Design review: a 65-residue minibinder against isochorismate synthase from Bacteroidota

The site on this target sets a mixed chemical problem. Two target strands, running through E31 to T35 and R108 to Y112, offer backbone that a binder strand can pair with. Between and beside them lie greasy and aromatic side chains (I33, V92, I93, Y96, F100), while acidic residues (E31, D36, D91, E252) dot the margins. A binder has to satisfy all three features at once. The structures and binding effects described here were all predicted by computation; none was measured.

Target, isochorismate synthase (the sequence may be one domain of it): MHYLEDYSNSGFVFAPFADGKRIFIPENLAEIIVTDSVQGQTVEEPARPYIDKEAQTAFEALVAKSVAAIKTEDFEKLVCSRTEAVPVNNDVITIYTKLFSAYPNAFRYCFYSPETGLWMGATPEQLLKSDGKEIRTVALAGTQTYKETENVVWESKEQQEQQFVTDFILGELEGLVSDISTNGPYTFRAGNIVHIKTDILGKLNNCGDIGKIINALHPTPAVCGLPKKDAQQFLLQNEGYDREYYSGFLGELNTDLATGFPDTDLFVNLRCMKIDGDTARLFIGCGITKDSDPKKEFIETVNKSMTMRRVL

Starting minibinder, the first reference: MRYVKLKEEDIKKLFDFAMRSKGDEVTIIVKIEDKDGDSKELKFAIFMDSPEDKKELEEILKSFE

Predicted complex (target, then binder):
């Protein structure tokens, strides 16, 4: 097994949420197979899941603790998460082809190694895109259900939260990226959900700085919280489980594996699961603010879990 | 790089191969790209340490041709 320690290397990376082993496939050691379209499969809405009262109590307690910590002004935001174990009723390929069909506008992946086990996901969030000269990232914040109208109204607090995420990213890019331009904020539709999005583009000052940018951006406020280091430590101490590769990042580093061009294309590992034999472990997170209600947030995680349940 | 038209059963063979490997590290990445709007490509990046597994993979890939 290879690990990424130097971001000047070229290949595919699968990195955890916290400090740990970044699994790495060097481009020169991989057999690359490309194929045309695969016939997808339709998915049906799953039945509403049974509510595990112990899981509910634990998550509500985590949310309450997080709200208290935010109210003492230790944090501006926290993103709490939980796991849920779900029966696997289909083989791996059936599950993946369902995921492939269900989420056409996401980065869809299946990753296996003996060390990590089997992971699948359909993430909508790009961490970093670069061609070695320019970089692109995004600031995403705010969430509303899409109501079949383009006239989405965002409250002042949601706009301020998005601007704060944008300012965080711009601050992290200072000294590393020049000629920065932004496009936004604007309403971005991702299926039945809308977000406030700002595109951030710039010129990489030094091609060797890609690793500094990755380390600065990860973990993003959308999966962790702010201030970043304190939020990560709080989650590690209080979530009660190991996120492993959930809320990490993955993708191509300094190479497009099909063409060999020195491109970087990294994604935040969201909307994902780990499959262990006949059981899938789903990972579900919620953004927590000072006004969050623990019971309401737990129900929201149940609703969000349907994203992966429908392919199992 | 190898361009191959795969059926679902061929993809299953690649996954089964990867997950039954013992003592050797086998990593499969399946990624989807949309090249021409309606066209999608799957990319498999397969890494193996073992000469025996590399030889088996080559035999599997030849069976798809």
């Amino acid at each position: 097994m290879h690990y990424l320690e130097d971001y000047s290397n070229s290949g595919f990376v699968f990195a955890p949420f916290a400090d740990g082993k970044r699994i790495f496939i060097p481009e020169n050691l991989a057999e690359i197979i490309v194929t045309d379209s695969v016939q997808g499969q339709t998915v049906e809405e799953p039945a509403r899941p049974y509510i595990d009262k112990e899981a509910q109590t634990a998550f509500e307690a985590l949310v309450a603790k997080s709200v208290a910590a935010i109210k003492t002004e230790d944090f501006e935001k926290l993103v709490c998460s939980r796991t849920e174990a779900v029966p696997v009723n289909n083989d791996v390929i059936t599950i993946y082809t369902k995921l492939f069909s269900a989420y056409p506008n996401a980065f869809r992946y299946c990753f296996y190694s003996p060390e990590t086990g089997l992971w699948m996901g359909a993430t909508p969030e790009q961490l970093l895109k670069s061609d070695g000269k320019e970089i692109r990232t995004v600031a995403l914040a705010g969430t509303q259900t899409y109501k079949e109208t383009e006239n989405v109204v965002w409250e002042s607090k949601e706009q301020q939260e998005q601007q704060f995420v944008t300012d965080f990213i711009l601050g992290e890019l200072e000294g590393l990226v020049s000629d920065i331009s932004t496009n936004g904020p604007y309403t971005f539709r991702a299926g039945n959900i809308v977000h406030i999005k700002t595109d951030i583009l710039g010129k990489l000052n030094n091609c060797g700085d890609i690793g500094k940018i990755i380390n600065a951006l990860h973990p993003t406020p959308a999966v962790c919280g702010l201030p970043k280091k304190d939020a990560q430590q709080f989650l590690l101490q209080n979530e009660g489980y190991d996120r492993e590769y959930y809320s990490g990042f993955l993708g191509e580093l300094n190479t497009d594996l099909a063409t060999g061009f020195p491109d970087t294309d990294l994604f935040v590992n969201l909307r994902c699961m780990k499959i262990d034999g006949d059981t899938a472990r789903l990972f579900i997170g919620c953004g927590i603010t000072k006004d969050s209600d623990p019971k309401k947030e737990f129900i929201e995680t149940v609703n969000k879990s349907m994203t992966m349940r429908r392919v199992l | 790089m190898r361009y191959v038209k795969l059926k679902e059963e061929d993809i299953k063979k690649l996954f089964d191969f990867a997950m039954r490997s013992k003592g050797d590290e086998v990593t499969i990445i399946v990624k989807i790209e949309d090249k021409d709007g309606d066209s999608k490509e799957l990319k498999f990046a397969i890494f193996m340490d073992s000469p025996e597994d590399k030889k088996e993979l080559e035999e599997i890939l030849k069976s798809f041709e």

In the starting model, binder strand 1 paired with the target's I32 and V34, strand 2 with C110 and Y112, and strand 3 with E31, I33 and T35. Helix 1 of the binder laid I11, F15 and M19 over the target's V92, I93, C110 and Y112. Binder R2 formed a salt bridge with E31, and K31 formed one with E252.

The first variant was L6Q/L61V. In the reference, L6, in a loop, packed against the target's T35 and made a hydrogen bond to it through its own backbone; L61, on helix 2, packed against E31 and I33. The pair is expected to reduce affinity, and the reference stayed. The model was too uncertain to show new contacts. Both substitutions trimmed greasy character or bulk, which may have contributed, but the two effects cannot be separated.

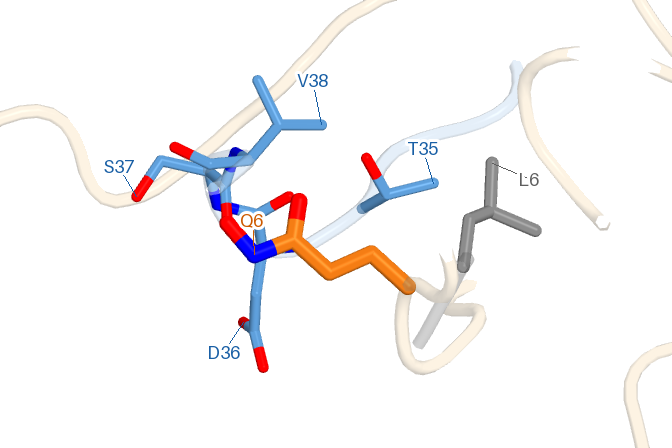
L6Q, with the target's T35, D36, S37 and V38; the old side chain is gray, the new one orange and the target's residues blue. Dashes in these pictures mark polar contacts in a single prediction; the discussion ignores those that don't recur across predictions.

Next came F15S, on helix 1, where the phenylalanine packed against the target's V92, I93 and C110. The substitution is computed to be unfavorable, so F15 was kept. S15 touched only I93, and strand 2 lost backbone pairing with C110 and Y112. A small polar side chain probably cannot fill the space an aromatic ring held.

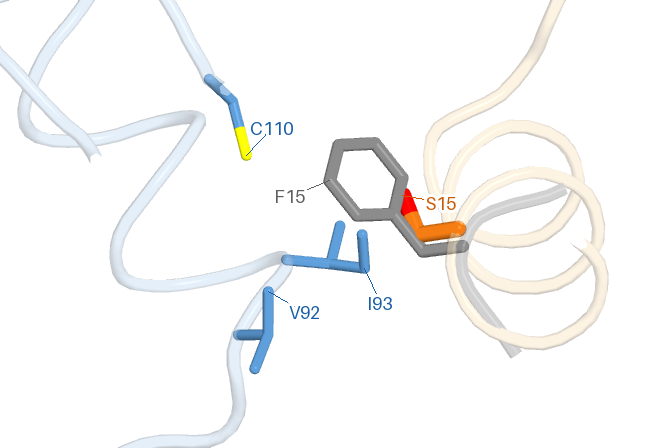
F15S, with the target's V92, I93 and C110.

K12V/V26P changed helix 1 and strand 2. K12 sat near the target's D91 and I93 without firm contact, and V26 lay near Y112, S113 and P114. The modelled interaction got weaker, and the reference was unchanged. V12 packed against I93 and P26 against H2 and I25, but the whole pose shifted and M19 left V92. Valine gave up a positive charge near D91, a plausible cost, though the shift blurs any assignment.

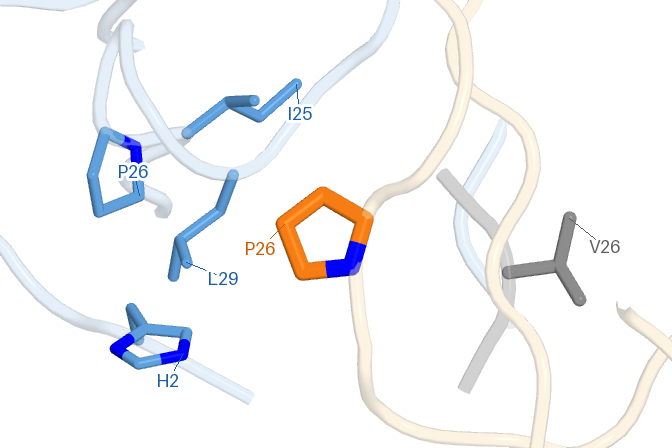
V26P, with the target's H2, I25, P26 and L29, and the old binder laid onto the new pose.

V30N was tried alone. V30, in strand 2, packed against the target's Y96 and paired through its backbone with C110. This substitution is expected to enhance affinity, and the variant became the new reference. N30 hydrogen-bonded to Y96, packed against F100 and paired with R108 instead of C110; K12 also gained a salt bridge with D91. Asparagine can hydrogen-bond through its side chain where valine cannot, which may explain part of the gain.

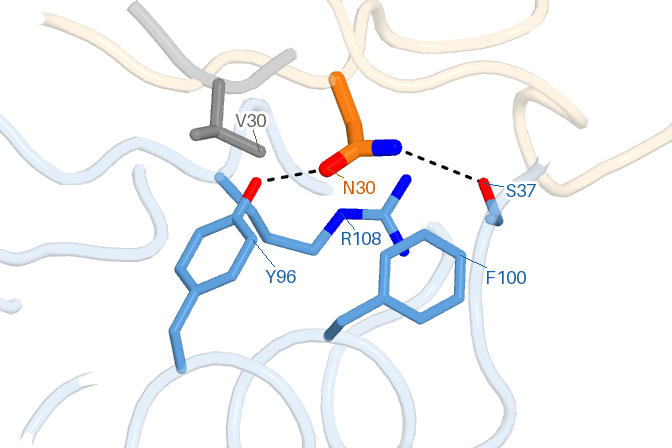
V30N, with the target's S37, Y96, F100 and R108, and the old binder laid onto the new pose.

A45P placed a proline in strand 3, where A45 sat close to the target's I25, E31, I32 and L257 with little firm contact. It is computed to be strongly unfavorable, and A45 remained. P45 did pack against L257, while Y3 lost its contact with T35. Proline generally suits the middle of a strand poorly, so strain in strand 3 is a likely reason.

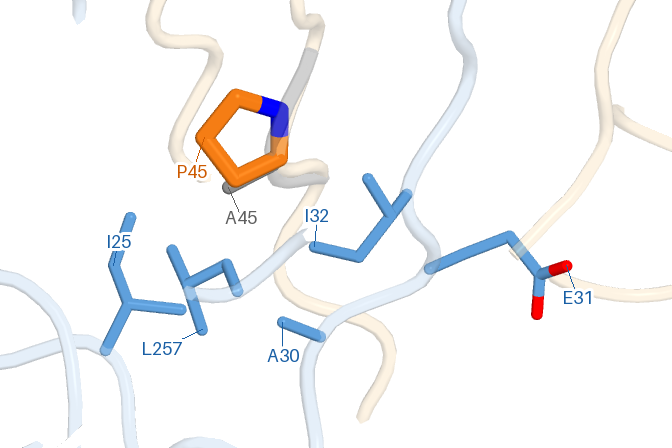
A45P, with the target's I25, A30, E31, I32 and L257.

K12R/E41M followed. K12 now held a salt bridge with the target's D91 and packed against I93; E41, on strand 3, packed against V34. Together the substitutions are expected to enhance affinity, and both were carried forward. R12 kept the salt bridge and added a hydrogen bond to T94, while M41 still packed against V34. Methionine also removed a charge from a greasy contact, which may have helped, but neither substitution was tested alone.

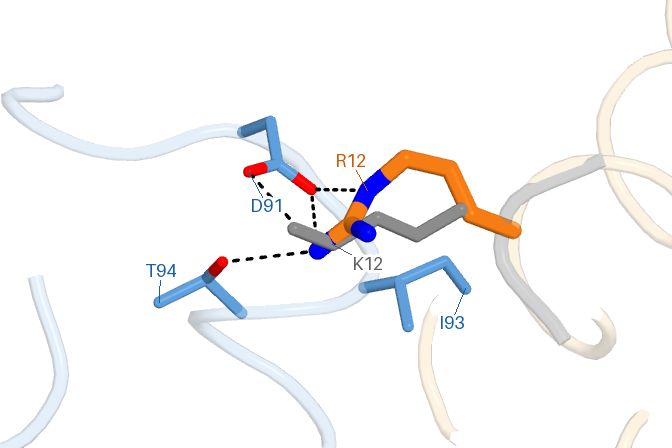
K12R, with the target's D91, I93 and T94.

E8S shortened a helix 1 residue that packed against the target's T97. The modelled interaction became much weaker, and E8 was retained. S8 touched V38 instead; elsewhere F15 regained V92 but lost L118, and V4 lost I33. Serine's shorter side chain fits the loss of T97, yet these modest changes do not explain so large a drop.

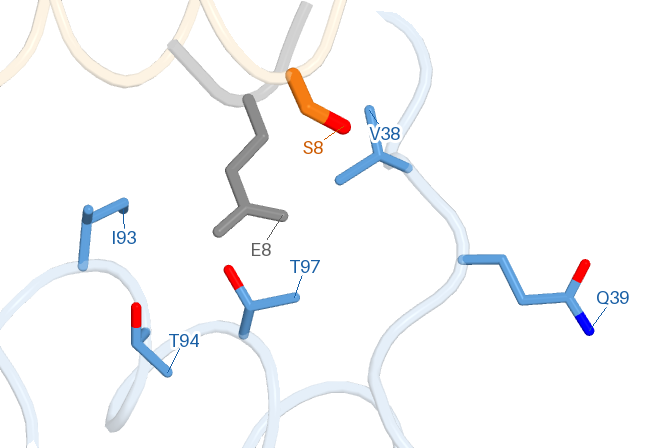
E8S, with the target's V38, Q39, I93, T94 and T97.

I11L/E25D/K31P/S39I made four substitutions at once. I11 packed against the target's V38 and I93; E25 against M1, I23, I25 and S113; K31 held salt bridges with E252 and D265 and packed against F107; S39 lay near S37, F100 and R108. The combination is computed to be favorable and became the reference. L11 kept its contacts, D25 touched little, I39 stayed near F100 and R108, and P31 packed against those same two residues. F15 gained V92 and Y96. The lost salt bridges were evidently affordable in the model, perhaps because greasier side chains suit the ground around F100, but no single substitution can be credited.

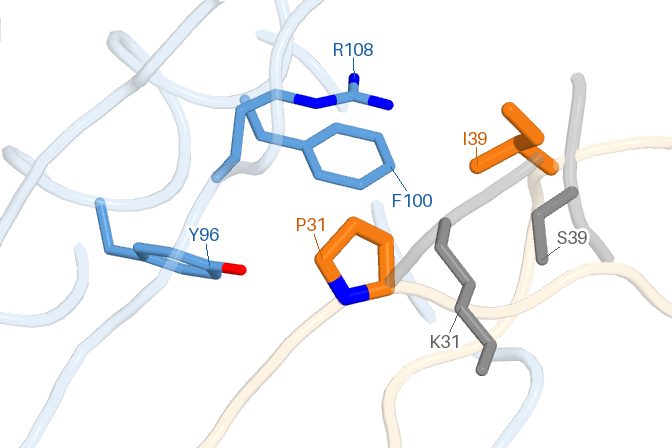
K31P and S39I, with the target's Y96, F100 and R108, and the old binder laid onto the new pose.

K5R/K7E/I32V/F47I was the next variant. K5 lay near the target's D36, K7 had no steady contact, I32 packed against V34, and F47 packed against H2 and L29. The set is expected to reduce affinity, and none of it was kept. R5 and E7 still touched little, V32 lost V34, and I47 held H2 but exchanged L29 for I25. The smaller side chains at 32 and 47 may have filled their sites less well, though the four effects are entangled.

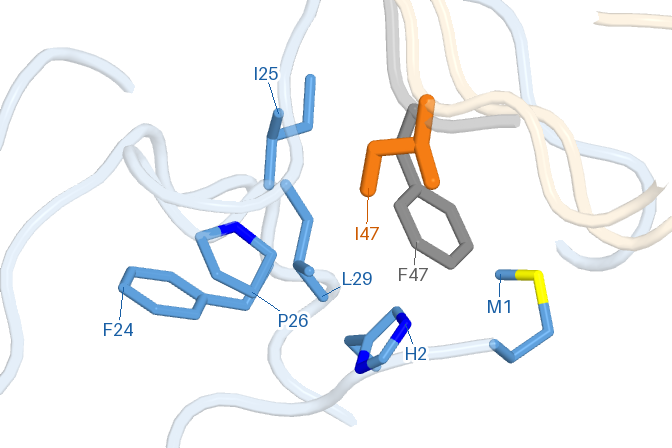
F47I, with the target's M1, H2, F24, I25, P26 and L29.

R2L/L14Y/F15S/P31L altered strand 1, helix 1 and strand 2. R2 formed the salt bridge with the target's E31 and paired with I32 and V34; L14 packed against I33; F15 against V92, I93, Y96 and C110; P31 against F100 and R108. A large loss of affinity is predicted, and the reference held. No reliable pose emerged from which to read contacts. Losing the positive charge opposite E31 and the ring at 15 would both be plausible costs, in unknown proportion.

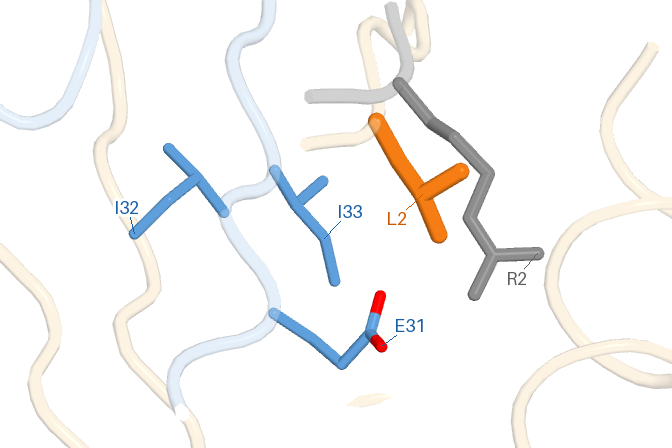
R2L, with the target's E31, I32 and I33.

M1L/L42A paired a loop change with one in strand 3. M1 packed against the target's I32, V34 and A258; L42 packed against Y96 and paired through its backbone with T35. The combination is computed to be highly unfavorable, leaving the reference in place. L1 lost V34, while A42 kept the backbone pairing but lost Y96, as did F15. Alanine is probably too small to cover that ring, although M1L may share the blame.

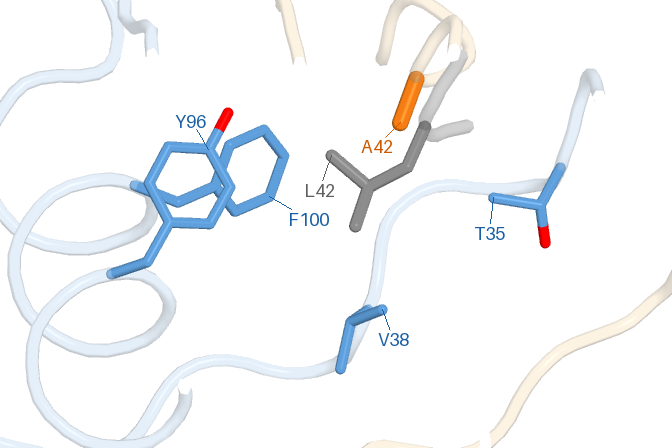
L42A, with the target's T35, V38, Y96 and F100.

K5I/F15R returned to two earlier positions. K5 still lay near the target's D36, and F15 packed against V92, I93, Y96 and C110. The modelled interaction got far weaker, and neither substitution was adopted. R15 formed a salt bridge with D91 and kept I93, but lost the other three partners, and the salt bridge between R2 and E31 disappeared. One new charge pair apparently did not repay the lost greasy contact, with K5I an unresolved contributor.

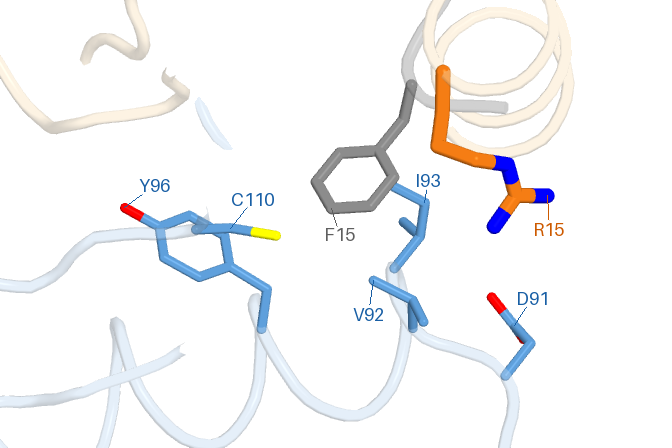
F15R, with the target's D91, V92, I93, Y96 and C110.

K5N tested that loop position by itself, again starting from a lysine near the target's D36. Predicted affinity was essentially unchanged, so K5 stayed. N5 packed against D36, while Y3 lost T35. The lysine had made little firm contact, so there was probably little to lose.

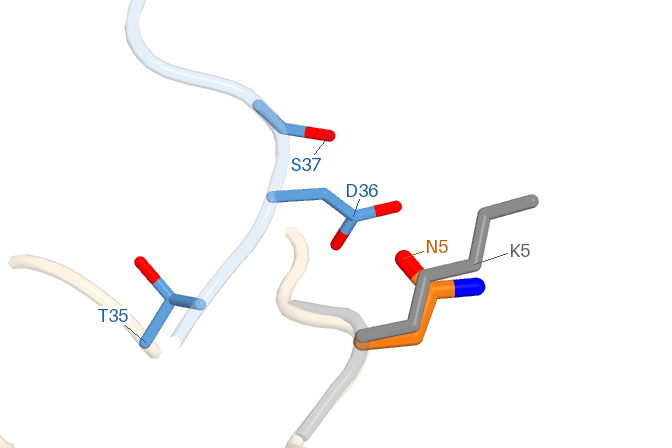
K5N, with the target's T35, D36 and S37.

V4L enlarged a strand 1 residue whose backbone paired with the target's V34 and hydrogen-bonded to T35. The prediction barely moved, and V4 was kept. L4 made the same backbone contacts, which fits a swap between two greasy side chains.

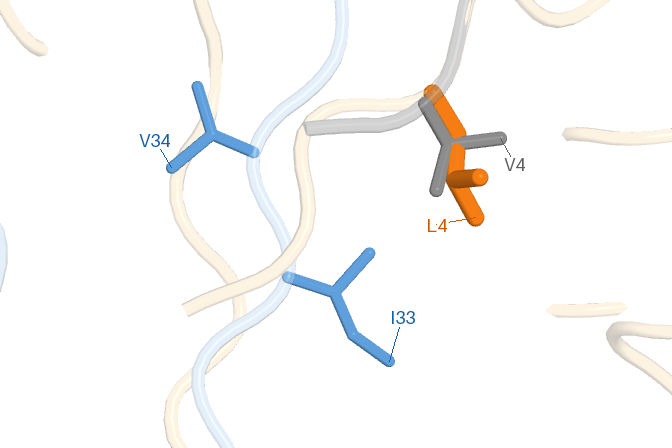
V4L, with the target's I33 and V34.

The best design was therefore the reference set by I11L/E25D/K31P/S39I, which also carries V30N and K12R/E41M. It is predicted to bind far better than the starting minibinder.

Final minibinder: MRYVKLKEEDLRKLFDFAMRSKGDDVTIINPIEDKDGDIKMLKFAIFMDSPEDKKELEEILKSFE

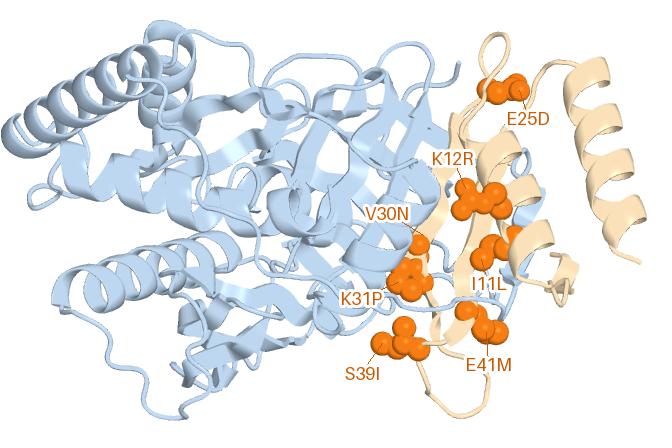
The whole final complex, with the target pale blue, the binder pale orange and the side chains that differ from the start shown as orange spheres.

For this target, the predictions favor a binder that keeps its strand pairing intact and covers the greasy patch. Position 15 carries much of the interface and wants a large aromatic side chain against V92, I93, Y96 and C110: serine alone was unfavorable, and arginine fared badly alongside K5I. Position 42 probably needs leucine's bulk against Y96, and position 11 accepts leucine against V38 and I93. Position 12 appears to suit a positive charge facing D91, and position 2 likely does too, facing E31, though only combined variants tested them. Asparagine is favored at 30, although its hydrogen bond to Y96 is absent from the final model, so that bond may not be the whole reason. Methionine at 41 and proline at 31 are supported only as parts of winning sets. Glutamate at 8 should stay, even though its contacts do not show why. Positions 4 and 5 tolerated V4L and K5N, leaving some freedom there. Above all, avoid proline at 45 and small or charged replacements at 15.